# Nanobody substitutions against a Pseudomonas Imm50 family immunity protein

Target, an Imm50 family immunity protein from Pseudomonas: MEIWTENLVDATALKAIYGQDMPSLEGINLHGIDIQRDGPRVLLRFDLREFPKQPPKKWESSGFNRVQLRLLAVGVSELQINGLQSNCILDLSVTEEKGVIRLRADNGAVKIDIAAEHLIIDGVSAYCDE

Starting nanobody (VHH), numbered sequentially: QVQLQESGGGLVQAGGSLRLSCAASERDFDDYTMGWFRQGPGKEREFAAAIDWLLDSTYYADSVKGRFTISRDNDKNTVYLQMNSLKPDDTAVYYCAASDSYLSEYSFREDEFEYWGQGTQVTVSS

A model of the two together, with the target as the first chain:
């Protein structure tokens, strides 16, 4: 399995949160997609399946058990989104070839295919869910 | 809920320096990304500087880079903006803001900050 975080412009924030146990993009819970003409760029907002083993003090003291990632694709040249679900669990793959980063997911009901120049962590937050 | 109060504004001559302070009411002040925004006459409020809660990394708008320095003192629940080599274009109301989230440099927009101070006026005369 390729380590998807190697395609990030800067993985430092994720490394600070997760240490050596970098999170996978399997079983992510997609909450939103934001498309902006500036860039062009596409923002994916989703919950990671994995919570860090040694979470930041703020998250531990607050009783948080979910991490939400805002993943920003910049320089988007291709964008396809088919289907919608209110409970959208995906396995998101990230690959790179010749300077093009490709984000793909297909759970049978929802299909996402994005081609971009750069992949950036836009933000990271946590919250409590059952 | 965190309350933010700015201080240290005033009138200063071009080329001068000024240090703004932002005091927070909330314990665990180091749990917030802190930022400074500014709004000049007739302009929209714009990002100036930020320091994130996770890494204490600092970020600056291109217009202030090299002249402004953001720092924080968690023992005093205070964030500072040291402003050097001030120009008339730096004249603005400066706002302190705080966010619960880790934010990257691409995220320093007004809508990413949940808590705001009332602002302090900085006037730079030629």
């Amino acid at each position: 399995m390729e380590i998807w975080t190697e395609n990030l412009v800067d993985a430092t924030a994720l490394k600070a949160i997760y240490g050596q146990d970098m999170p996978s993009l399997e079983g992510i819970n997609l909450h939103g997609i934001d498309i902006q003409r500036d860039g062009p760029r596409v923002l994916l907002r989703f919950d990671l399946r994995e919570f860090p083993k040694q979470p930041p003090k703020k998250w531990e003291s607050s009783g948080f058990n979910r991490v939400q990632l805002r993943l920003l694709a910049v320089g988007v040249s291709e964008l396809q989104i088919n289907g919608l679900q209110s409970n959208c669990i995906l396995d998101l793959s990230v690959t790179e070839e010749k300077g093009v980063i490709r984000l793909r997911a297909d759970n049978g009901a929802v299909k996402i295919d994005i081609a971009a120049e750069h992949l950036i962590i836009d933000g990271v937050s946590a919250y409590c869910d059952e | 809920q965190v309350q933010l109060q700015e201080s240290g504004g005033g009138l200063v001559q071009a080329g001068g320096s000024l240090r703004l302070s932002c005091a927070a009411s909330e314990r665990d002040f180091d749990d917030y990304t802190m930022g400074w925004f500014r709004q000049g006459p007739g302009k929209e409020r714009e990002f100036a500087a930020a320091i994130d809660w996770l890494l204490d990394s600092t970020y600056y708008a291109d217009s202030v880079k090299g002249r402004f320095t953001i720092s924080r003192d968690n023992d005093k629940n205070t964030v500072y903006l040291q402003m050097n080599s001030l120009k008339p274009d730096d004249t603005a109301v400066y706002y302190c803001a705080a966010s619960d989230s880790y934010l990257s440099e691409y995220s320093f927009r007004e809508d990413e900050f949940e808590y705001w101070g009332q602002g302090t006026q900085v006037t730079v005369s030629s």

All structures and binding effects described here are computed, not measured.

## 1. R109G

R109G, in the binder's CDR3, scores below the starting design. The arginine lies near the like-charged target R41, whereas glycine has no stable contact, and binder S104 gains a hydrogen bond to target D122. These changes look harmless or favorable and do not explain the decline.

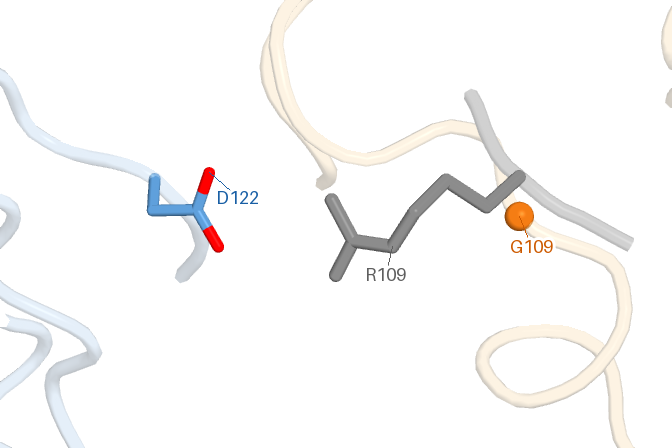
R109G beside target D122, with the old side chain in gray, the new one in orange and the target in blue. The close-ups each come from a single predicted structure, whose polar contacts are dashed; the discussion ignores those that don't recur across predictions.

## 2. Y102F

The CDR3 substitution Y102F ranks worse than the starting design. The tyrosine packs against target A13 and V124 and forms a backbone-to-backbone hydrogen bond with V124. Phenylalanine lacks only the hydroxyl, yet the complex cannot be modelled reliably, so the cause remains uncertain.

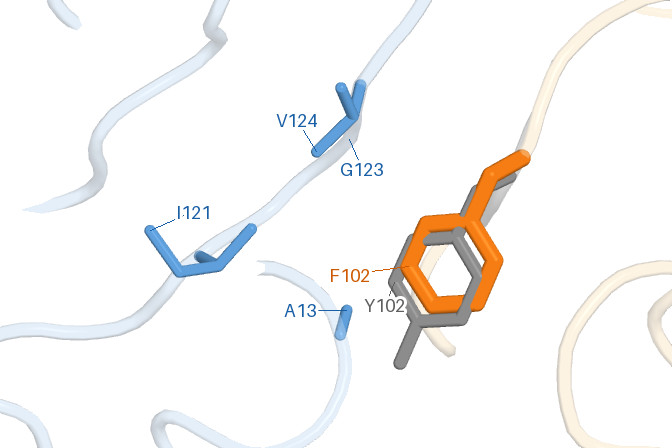
Y102F with target A13, I121, G123 and V124.

## 3. F108L

F108L is predicted to improve binding and becomes the running best. Neither residue at this CDR3 position holds a lasting contact with the target. The effect may be indirect, perhaps through the way the loop accommodates a smaller hydrophobic side chain.

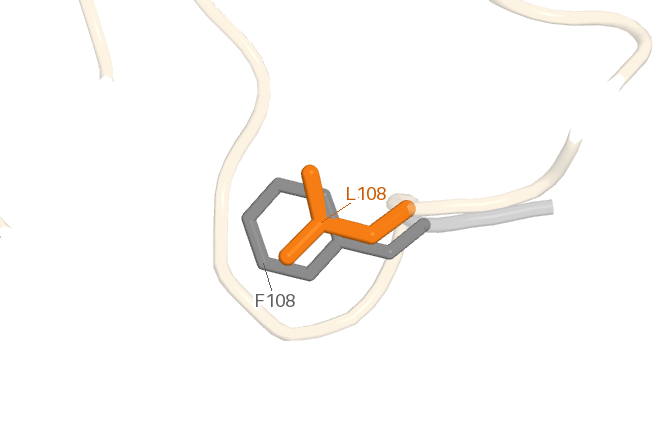
F108L, with no target residue near enough to be drawn.

## 4. R109K

With R109K, the design ranks worse than the running best. In the L108 background, binder R109 forms a salt bridge with target D122 while lying near target R70. Lysine loses that bridge and sits near target R41, suggesting that positive charge alone cannot replace arginine's reach and geometry.

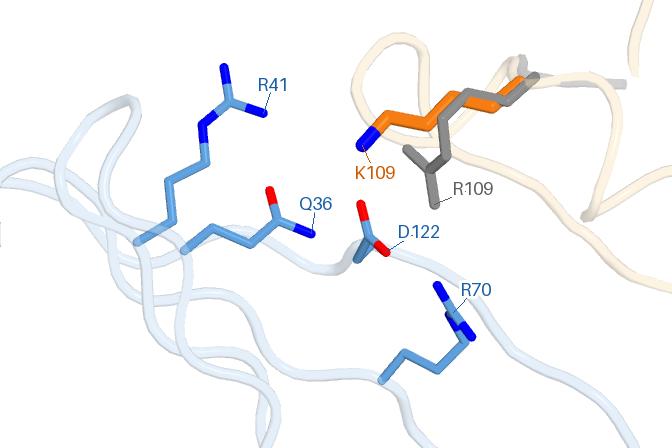
R109K with target Q36, R41, R70 and D122.

## 5. D100G

D100G, in CDR3, is expected to hurt binding severely. The aspartate's backbone hydrogen-bonds to target K58, but glycine keeps no stable contact, and binder D31 and W53 also lose contacts with K58. Added flexibility and the loss of a negative charge may together loosen the arrangement around this lysine.

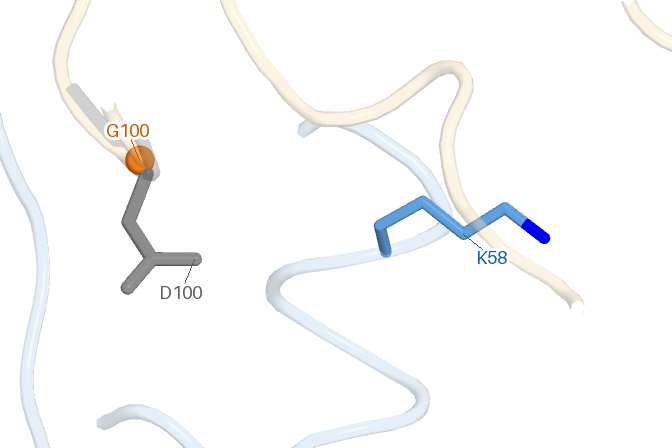
D100G with target K58.

## 6. W53Y

The CDR2 substitution W53Y scores below the running best. Tryptophan packs against target P56, K58 and W59, while tyrosine offers a hydrogen bond to W59 instead. This patch appears to favor a broad ring surface over a polar link.

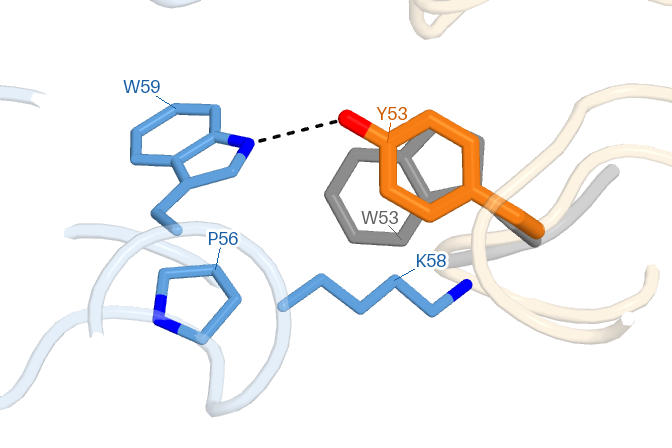
W53Y with target P56, K58 and W59.

## 7. D31E

D31E, in CDR1, leaves the ranking essentially unchanged and is not kept. Glutamate preserves the aspartate's contacts with target K58, adds packing on P56 and K57, and hydrogen-bonds to the K57 and K58 backbone. Binder D30 and D100 gain salt bridges to K57 and K58, respectively, and binder Y32 packs on K58. However, binder W53 loses its packing on K58 and W59, which may cancel the gains.

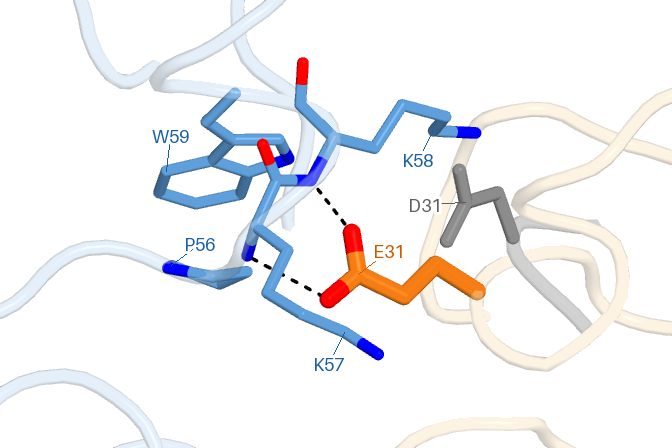
D31E with target P56, K57, K58 and W59.

## 8. S104H

S104H is predicted to impair binding. This CDR3 serine hydrogen-bonds through its side chain to the backbone of target I121 and D122. Histidine keeps the packing and backbone pairing with D122 but loses those side-chain bonds. Although binder Y106 gains packing on target L72 and binder S107 a hydrogen bond to D122, a small hydroxyl seems better suited to this strand.

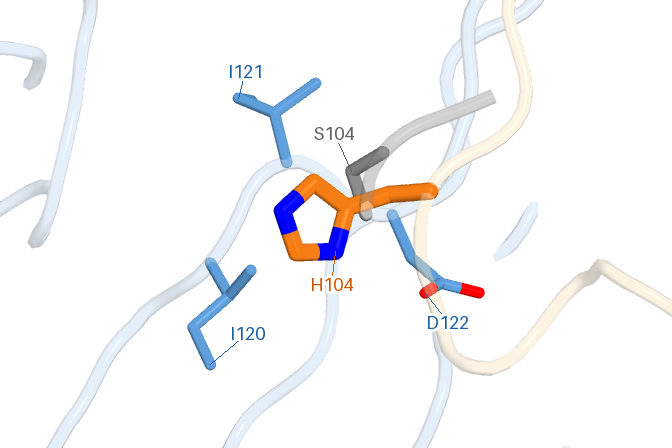
S104H with target I120, I121 and D122.

## 9. S101A

The CDR3 substitution S101A scores about level with the running best, which is retained. Serine only grazes target V124 and S125; alanine packs on S125, and binder D100 gains a salt bridge to target K58. The hydroxyl appears dispensable.

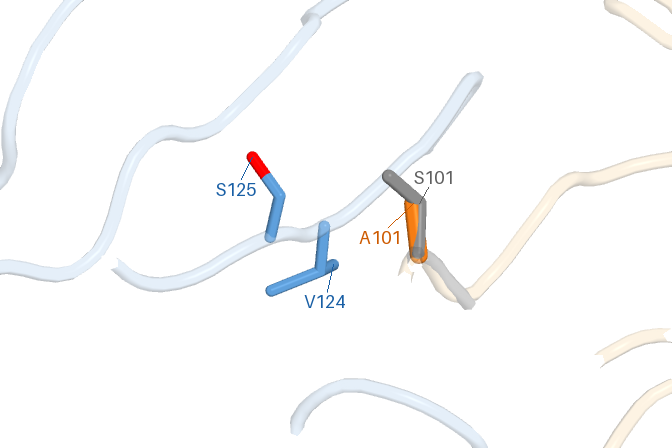
S101A with target V124 and S125.

## 10. Y102W

Y102W has no appreciable predicted effect on binding, so tyrosine stays. Tryptophan reproduces the packing on target A13, G123 and V124 and the backbone pairing with V124. The site evidently accommodates a larger ring, although step 2 cautions that not every aromatic residue will serve.

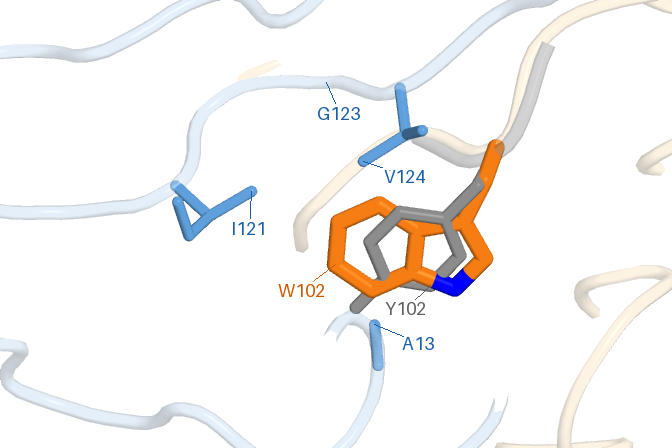
Y102W with target A13, I121, G123 and V124.

## 11. Y106Q

Y106Q, in CDR3, ranks worse than the running best. Tyrosine packs on target I120, whereas glutamine only brushes L72, I120 and D122. Binder S104 loses its bond to the I121 backbone, and binder S107 exchanges packing on D122 for a hydrogen bond. The ring probably covers this hydrophobic surface better than a flexible amide does.

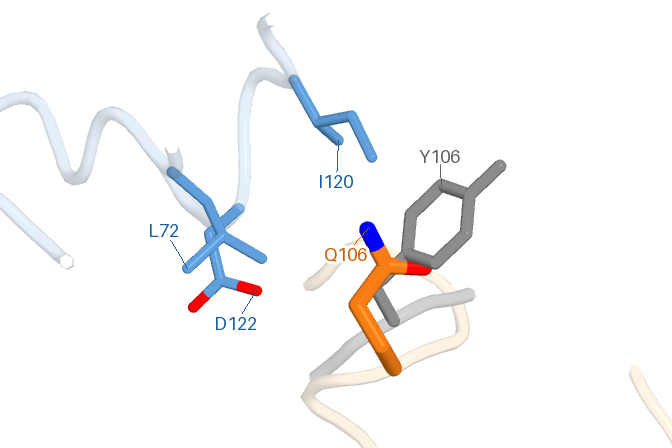
Y106Q with target L72, I120 and D122.

## 12. L103I

L103I is expected to hurt binding. Both isomers make only marginal contact from CDR3 to target D122. Binder S107, however, loses its packing on D122 and its bond to that residue's backbone, gaining a different hydrogen bond to D122. Branching next to the main chain may shift the loop unfavorably.

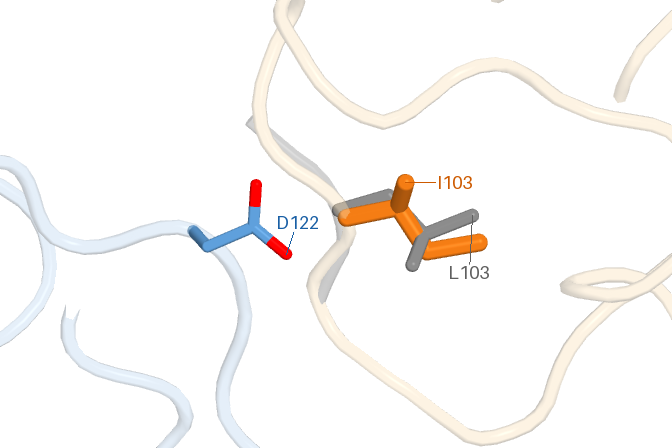
L103I with target D122.

## 13. S107G

S107G scores far above the running best and is carried forward with F108L. The CDR3 serine packs on target D122 and hydrogen-bonds to its backbone; glycine bonds to D122 through its own backbone. The contacts alone do not account for so large a gain, but removing the side chain may let the loop settle against the strand with less strain.

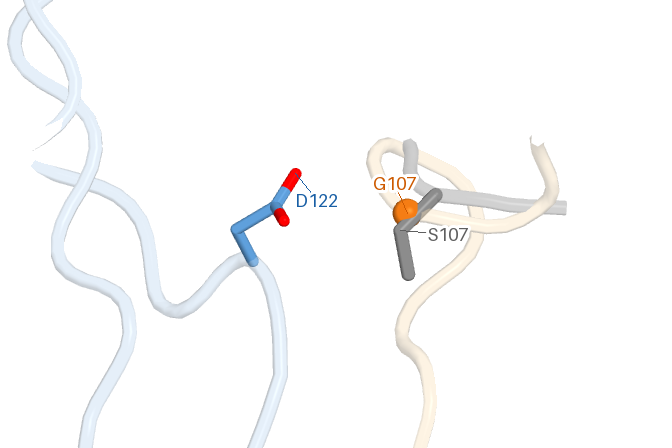
S107G with target D122.

## 14. Y102R

Y102R ranks far worse than the new running best. Arginine gives up the tyrosine's contacts with target A13 and V124 and lies near the like-charged R70. The backbone pairing shifts, with binder S101 now meeting V124 and binder L103 meeting D122. Binder S104 loses its bonds to the I121 and D122 backbone, and binder R109 its salt bridge. The ring may therefore help hold CDR3 in register.

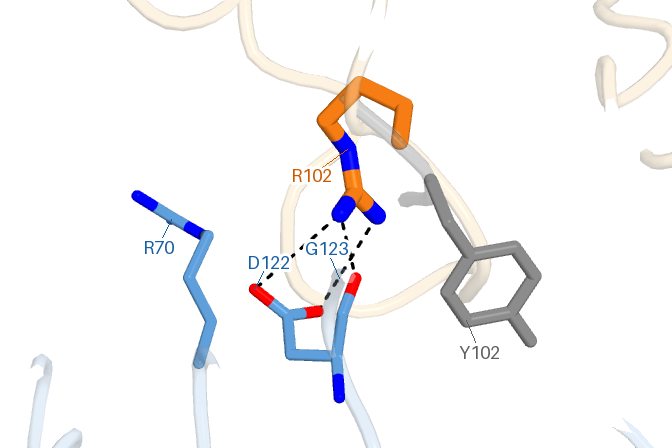
Y102R with target R70, D122 and G123, the old binder overlaid on the new pose.

## 15. G107R

G107R is predicted to impair binding sharply. Glycine's backbone hydrogen-bonds to target D122, but the arginine variant yields no trustworthy pose from which to read contacts. Together with step 13, this suggests that the position has little room for a side chain or needs glycine's backbone freedom.

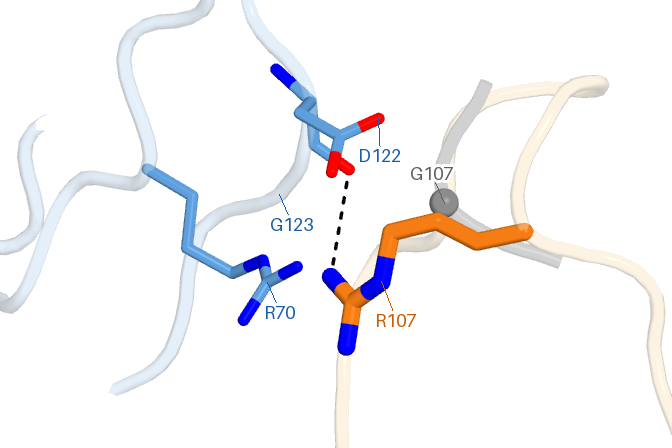
G107R with target R70, D122 and G123.

## 16. L54I

In CDR2, L54I scores below the running best. Leucine packs on the helical target residues A13, A16 and I17, while isoleucine reaches only I17. Binder W53 also loses packing on target K58, although binder D100 gains a salt bridge there. With size and hydrophobicity conserved, side-chain shape is the likely cause.

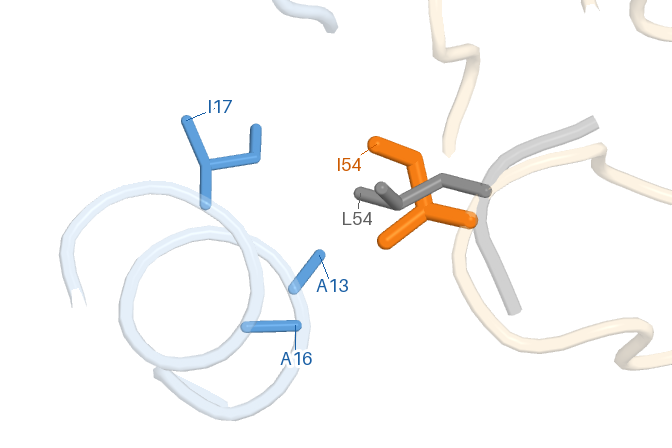
L54I with target A13, A16 and I17.

## 17. L103F

The design ranks worse with L103F. Leucine lightly touches target D122 and G123, whereas phenylalanine packs on target R70. The added contact brings no benefit, and, as in step 12, leucine may matter mainly for the shape of the loop.

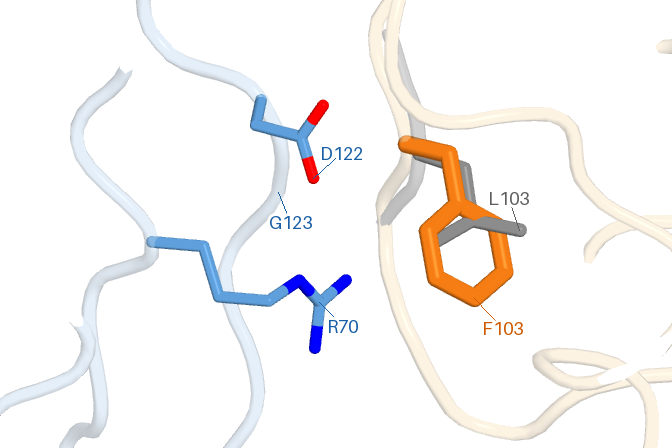
L103F with target R70, D122 and G123.

## 18. S101R

S101R is expected to hurt binding. In place of serine's slight contact with target V124 and S125, arginine packs on S125 but brings a positive charge near target R70. Repulsion or bulk is a plausible cause, since the small, neutral alanine is tolerated in step 9.

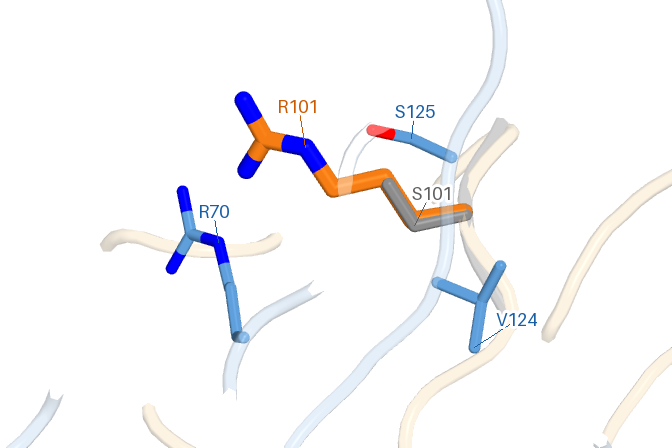
S101R with target R70, V124 and S125.

## Final design

The best design overall carries F108L and S107G. It scores far above the starting design, and its interface is predicted with confidence.

Final sequence: QVQLQESGGGLVQAGGSLRLSCAASERDFDDYTMGWFRQGPGKEREFAAAIDWLLDSTYYADSVKGRFTISRDNDKNTVYLQMNSLKPDDTAVYYCAASDSYLSEYGLREDEFEYWGQGTQVTVSS

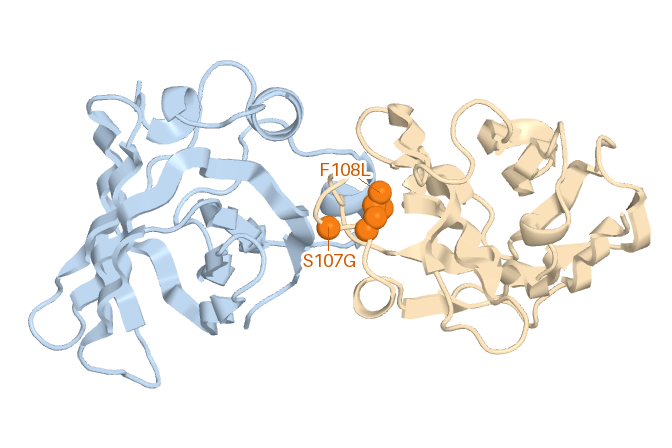
The final complex, with the target in pale blue, the binder in pale orange and the side chains that differ from the start as orange spheres.

## What the predictions favor

The predictions favor a CDR3 that pairs with the target strand spanning I120 to S125. Binder position 102 suits tyrosine or tryptophan against target A13 and V124, position 104 a serine that bonds to the I121 and D122 backbone, and position 106 a tyrosine over L72 and I120. Glycine is strongly preferred at binder position 107. Leucine is favored at 103 and 108 despite little or no direct contact, and a small residue suits 101. Binder R109 forms a salt bridge with target D122, and binder E112, which is never varied, forms one with target R70.

Beyond the strand, binder L54 and the untested L55 cover the target helix bearing T12, A13, A16 and I17. Binder W53 covers target P56, K58 and W59, while binder D100 and an acidic residue at 31 engage K58.

The predictions argue against arginine at binder positions 101, 102 and 107, glycine at 100, and glycine or lysine at 109. Even conservative exchanges such as W53Y, L54I, Y102F and L103I rank worse, so a similar side chain should not be assumed to fit.